Side-chain swaps in an antibody Fv against a UBA domain-containing protein

The target is a UBA domain-containing protein from Oceanospirillaceae: MDHNKLSTQLKQLLKQGYSKDEIRNLIIAPRAAVEQALCELQSQHNQQQQQARILRGQADFAISLRR

The starting Fv, numbered sequentially along each chain: VH: EVQLVESGGGLVQPGGSLRLSCAASGFTFSYHTMNWVRQAPGKGLEWVGEIRNDWAGYTTHYAESVKGRFTISRDDSKNSLYLQMNSLKTEDTAVYYCARFVKRGSKSPDEDLGKSPWGQGTTVTVSS VL: DIVMTQTPLSLSVTPGQPASISCKSSQSLLSSFGITLLNWVLQKPGQSPQRLIYEASKRDSGVPDRFSGSGSGTDFTLKISRVEAEDVGVYYCMQILDLVTFGQGTKLEIK

Every structure and every effect on binding described here comes from computation, not from experiment.

1. Would VH W55V/VL F33H be a gain or a loss for binding? A predicted loss. In the starting design, our incumbent, W55 in CDR-H2 lies against target L14, L41, Q42 and H45, while F33 in CDR-L1 covers target L13, L26 and I27. Both swaps give up nonpolar surface beside leucines, a plausible cost, but the variant cannot be placed reliably and neither swap is isolated.

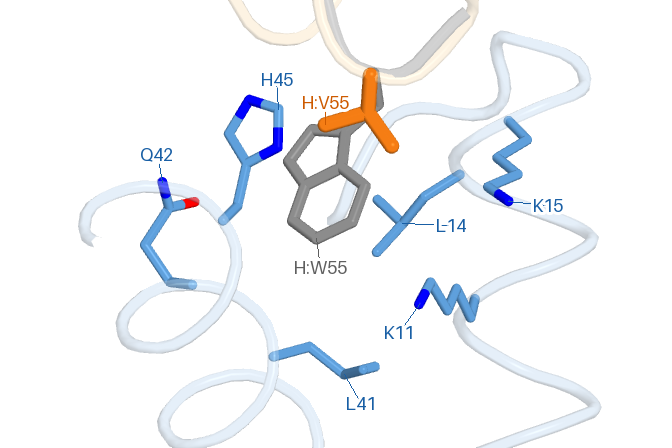
VH W55V near target L14, L41, Q42 and H45, with the old side chain gray, the new one orange and target residues blue. Here and below, any dashes link polar atoms that lie close in one sampled model; the text follows the consensus of the predictions, so the two can differ.

2. I'm tempted to drop VH W55Y/A56Y from the panel. Would that mean missing a better binder? No, drop it; predicted binding declines. Tyrosine offers a smaller, more polar ring than tryptophan, yet is far bulkier than the alanine resting on target K15. Lost packing or crowding could be responsible, though the model gives no dependable arrangement to check.

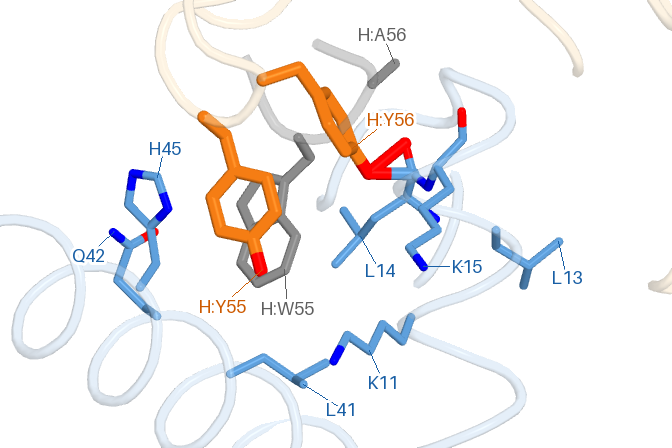
VH W55Y/A56Y near target L14, K15, L41 and H45.

3. Does VH N53Q/F101H leave affinity intact? No, computed affinity drops. N53 in CDR-H2 only grazes target L14, G17 and Y18, and F101 in CDR-H3 hardly reaches target E22. Such faint contacts do not explain the result, and the new ones are uncertain.

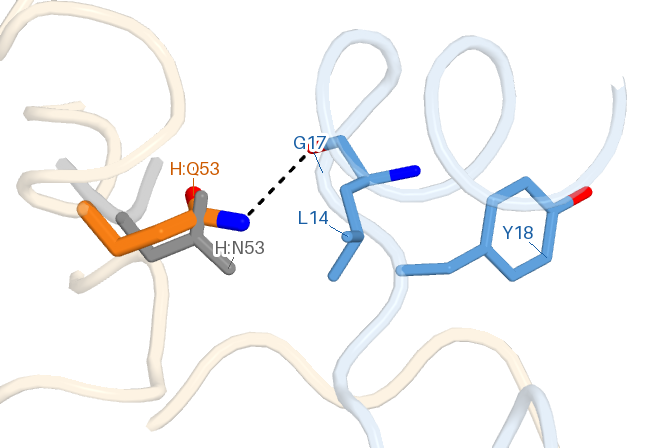
VH N53Q beside target L14, G17 and Y18.

4. Does the VH R52T/W55F design bind less well than the incumbent? No, about as well in the model, so the incumbent stays. In CDR-H2, threonine forfeits arginine's hydrogen bond to the backbone of target Q16. Phenylalanine keeps target L14, L41 and H45 but lets go of Q42. The smaller ring seems adequate here, although the swaps could be offsetting each other.

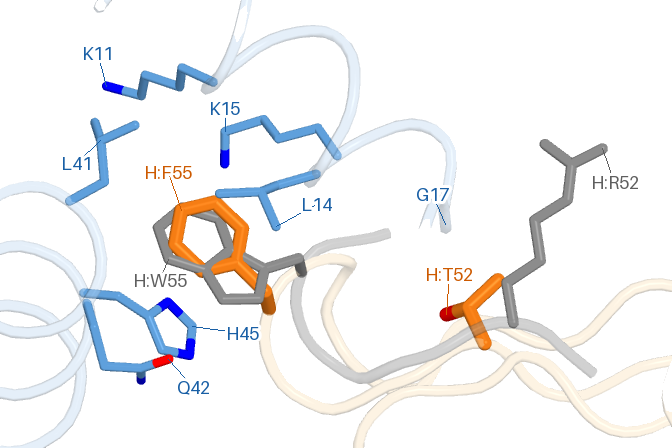
VH R52T/W55F with target L14, G17, L41, Q42 and H45.

5. Is binding better after VH V102T, or not? Not better; the prediction is essentially unchanged, and valine stays. This CDR-H3 position goes from brushing target E22 to packing against it. Threonine is a polar near-match for valine's shape, and the closer contact brings no evident benefit.

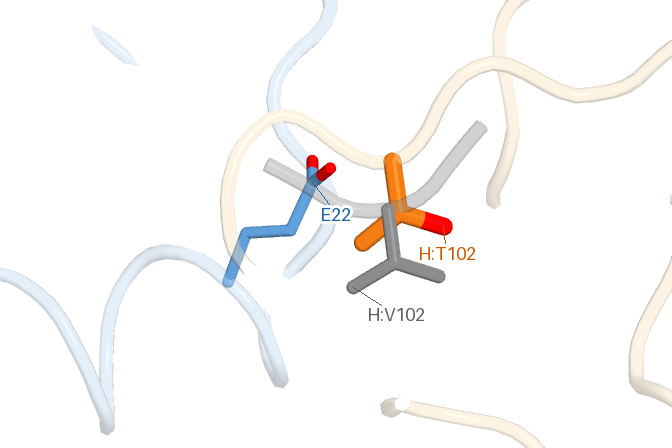
VH V102T beside target E22.

6. Would VH A56V/VL F33Q be a gain or a loss? A loss, as computed. Valine adds a branch where alanine meets target K15, and glutamine puts an amide where a ring meets the nonpolar target L13, L26 and I27. Either could be a poor match, but no trustworthy complex emerges to tell us.

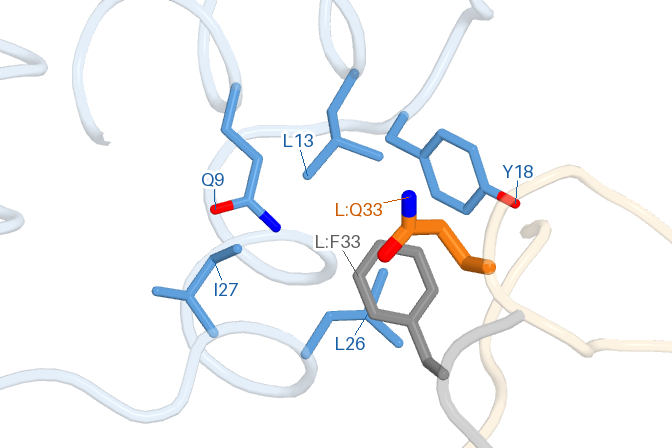
VL F33Q near target L13, L26 and I27.

7. Suppose I drop VH D54Y. Would I miss a better binder? No, binding is expected to decline. D54 in CDR-H2 both packs against target H45 and hydrogen-bonds to it. Where tyrosine would settle is unclear, but a short carboxylate probably suits this histidine better than a bulky phenol does.

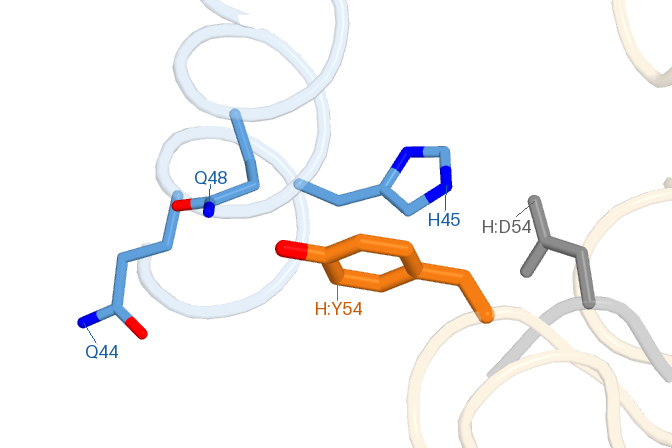
VH D54Y near target Q44, H45 and Q48.

8. Does affinity survive VH A56Y/K107L intact? No, predicted affinity falls. K107 in CDR-H3 only skims target N25, whereas VH A56 sits against target K15. The variant's placement is unresolved. Every design that enlarges A56 has lost ground, which suggests limited room, although each also carries another swap.

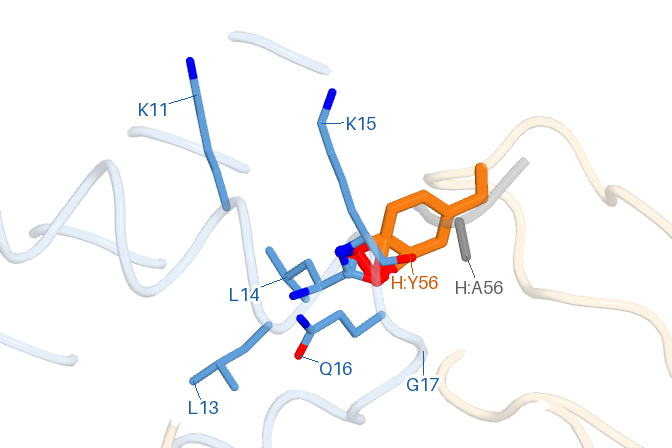
VH A56Y beside target L14, K15 and Q16.

9. Does VH T33W bind less well than the incumbent? No, it is predicted to bind better, and it becomes the incumbent. Threonine in CDR-H1 hydrogen-bonds to the backbone of target G17. Tryptophan bonds to the backbone of target K15 instead and spreads over K15, Q16 and G17, where a helix ends. A broad ring with a hydrogen-bond donor seems well suited to such exposed backbone. Nearby, VH N53 gains a bond to the backbone of target L14 and VH W55 reaches target K11 and K15, while VH Y31 slips off target S19.

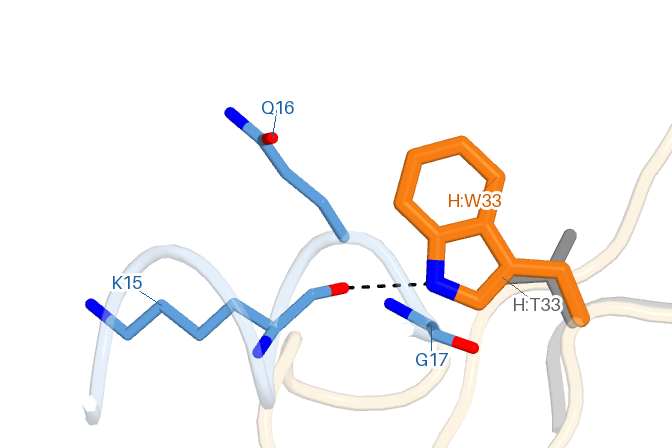
VH T33W with target K15, Q16 and G17.

10. Is binding better after VH E111P/VL S31D, or not? Not. It is computed to be far worse. E111 in CDR-H3 scarcely meets target S19, and S31 in CDR-L1 scarcely meets target Y18, so the old contacts explain little. Proline restricts the backbone and might distort its loop, but there is no reliable structure to confirm that.

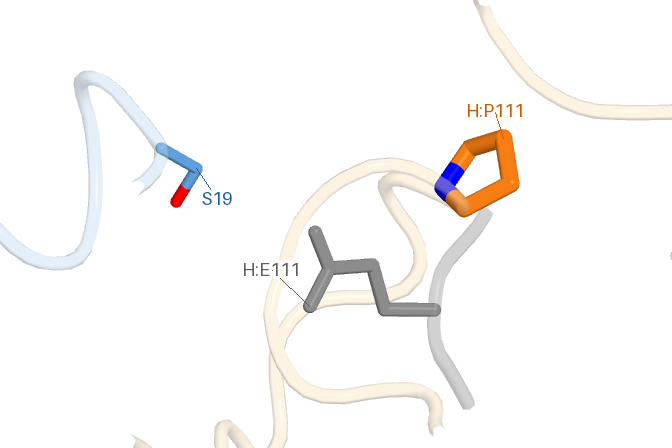
VH E111P near target S19.

11. Would VH W33N be a gain or a loss? A large predicted loss. Asparagine can donate a hydrogen bond, but lacks the reach and flat surface that tryptophan brings to target K15, Q16 and G17. The variant's fit is uncertain, yet the result suggests that a donor alone is not enough here.

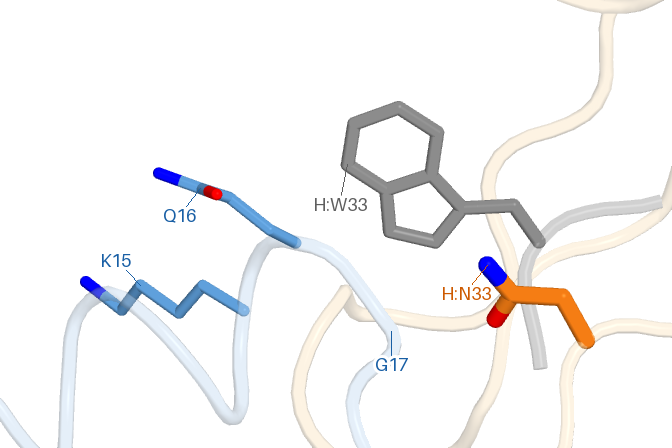
VH W33N with target K15, Q16 and G17.

12. I'm tempted to leave out VH W55F. Would a better binder go with it? No, leave it out; modelled binding weakens. Phenylalanine holds target L14, K15 and H45 but loses K11, L41 and Q42, apparently spanning the helices less well than tryptophan. Design 4 tolerates this swap alongside VH R52T and before VH T33W, so its cost seems to depend on context.

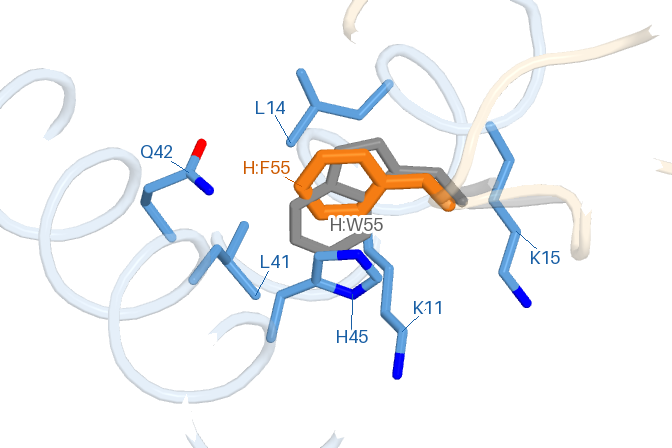
VH W55F among target K11, L14, K15, L41, Q42 and H45.

13. Does VH Y31E/VL S31D leave affinity where it is? No, predicted affinity actually increases, and both swaps carry forward. In CDR-H1, tyrosine only brushes target G17 and K20, whereas glutamate lies against S19 and K20 and hydrogen-bonds to the K20 backbone. VL D31 turns a faint touch on target Y18 into a hydrogen bond. Carboxylates are good partners for backbone amides and tyrosine hydroxyls, so either may help. Elsewhere, VH K103 and R104 gain bonds to the backbones of target Q16 and N25 respectively, and VL F33 reaches target Q12, though VH R104 stops packing against target E22. Proline now looks the likelier culprit in design 10.

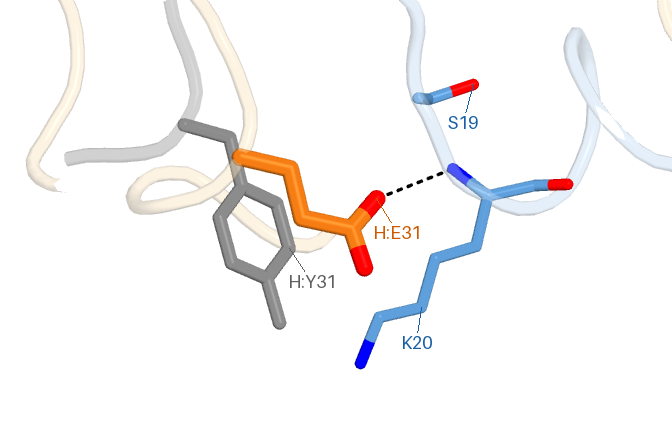
VH Y31E beside target S19 and K20.

14. Does VH D54R/W55F bind less well than the incumbent? Yes, far less well by prediction. Arginine keeps aspartate's hydrogen bond and packing with target H45, but phenylalanine retains only target L14 and K15. VL F33 also leaves target Q12, and gains including a salt bridge from VH E31 to target K20 do not compensate. The lost ring contacts echo design 12, and the charge reversal may add to the damage.

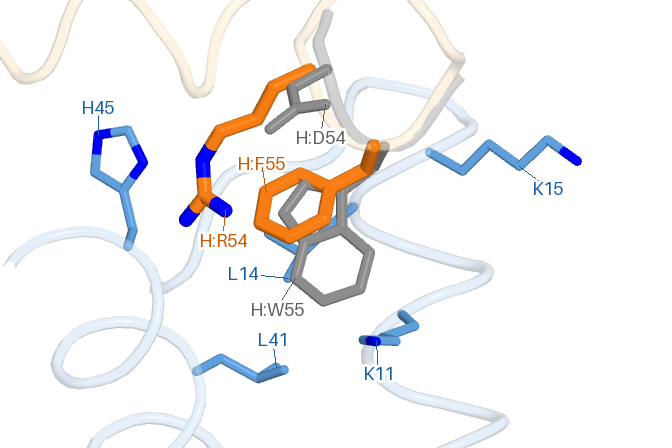
VH D54R/W55F with target L14, K15, L41 and H45.

15. Is binding better after VH K103N/VL F33V, or not? Not better; it is modelled as about the same, and the incumbent stays. Asparagine in CDR-H3 keeps lysine's bond to the target Q16 backbone and its contact with target Y18, but the main-chain bond to target E22 goes. Valine keeps target L13 and trades Q12 and Y18 for L26. VH E31 also loses packing with target K20, and VH R104 its bond to target N25. Perhaps the smaller residues preserve enough of the same chemistry.

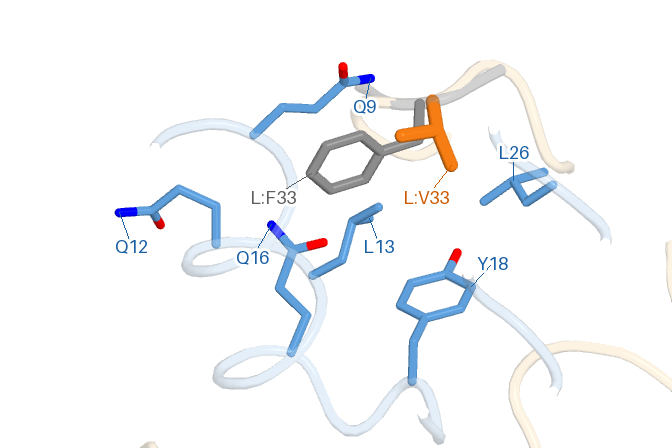
VL F33V near target Q12, L13, Y18 and L26.

16. Would VH W33Y/R104L be a gain or a loss? A predicted gain, and both swaps are kept. Tyrosine, another ring with a donor, preserves the bond to the target K15 backbone and the packing over Q16 and G17. Leucine in CDR-H3 gives up arginine's bond to target N25, but keeps the main-chain bond to target E22 and now packs against that residue too. VL F33 gains target Q16. Snugger packing may explain the result, though neither swap can claim it alone.

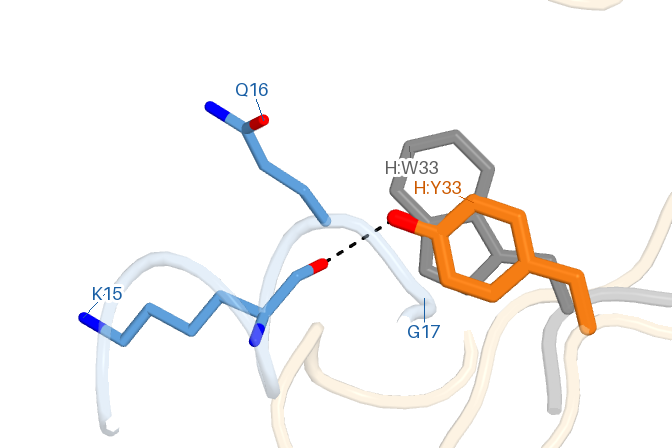
VH W33Y with target K15, Q16 and G17.

Design 16 is the best overall, carrying VH Y31E/T33Y/R104L and VL S31D. Its interface is modelled with confidence, and it is predicted to bind far better than the start.

Its sequence: VH: EVQLVESGGGLVQPGGSLRLSCAASGFTFSEHYMNWVRQAPGKGLEWVGEIRNDWAGYTTHYAESVKGRFTISRDDSKNSLYLQMNSLKTEDTAVYYCARFVKLGSKSPDEDLGKSPWGQGTTVTVSS VL: DIVMTQTPLSLSVTPGQPASISCKSSQSLLDSFGITLLNWVLQKPGQSPQRLIYEASKRDSGVPDRFSGSGSGTDFTLKISRVEAEDVGVYYCMQILDLVTFGQGTKLEIK

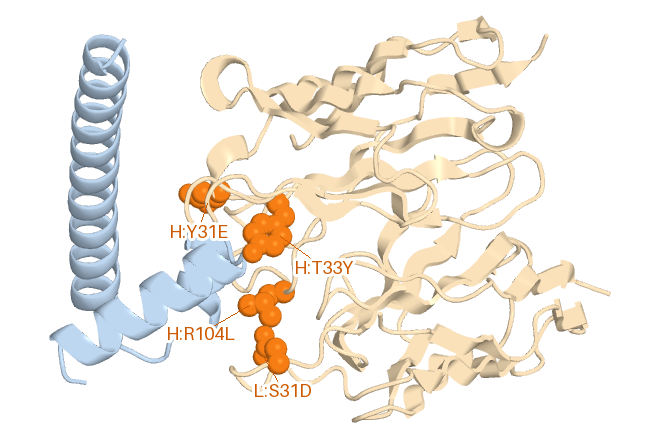
The whole final complex, with the target pale blue, the binder pale orange and side chains that differ from the start as orange spheres.

So what does this target want? The predictions favor an aromatic hydrogen-bond donor at VH 33, covering target K15 to G17. They favor tryptophan at VH 55, reaching from target L14 to L41 and H45, flanked by VH D54 at that histidine and probably a small residue at VH 56, with VH N53 bonding to the target backbone. Acidic residues at VH 31 and VL 31, favored as a pair, meet target K20 and Y18. In CDR-H3, a polar donor at 103 serves the target Q16 backbone, while leucines at 104 and 113 rest against target E22. Nonpolar side chains at VL 33 and 35 cover target L13 and L26.

The predictions argue against a small side chain at VH 33, shrinking VH 55, or tyrosine at VH 54. Less certainly, because the swaps come in pairs, they also discourage arginine at VH 54, bulk at VH 56, proline at VH 111 and polar residues at VL 33.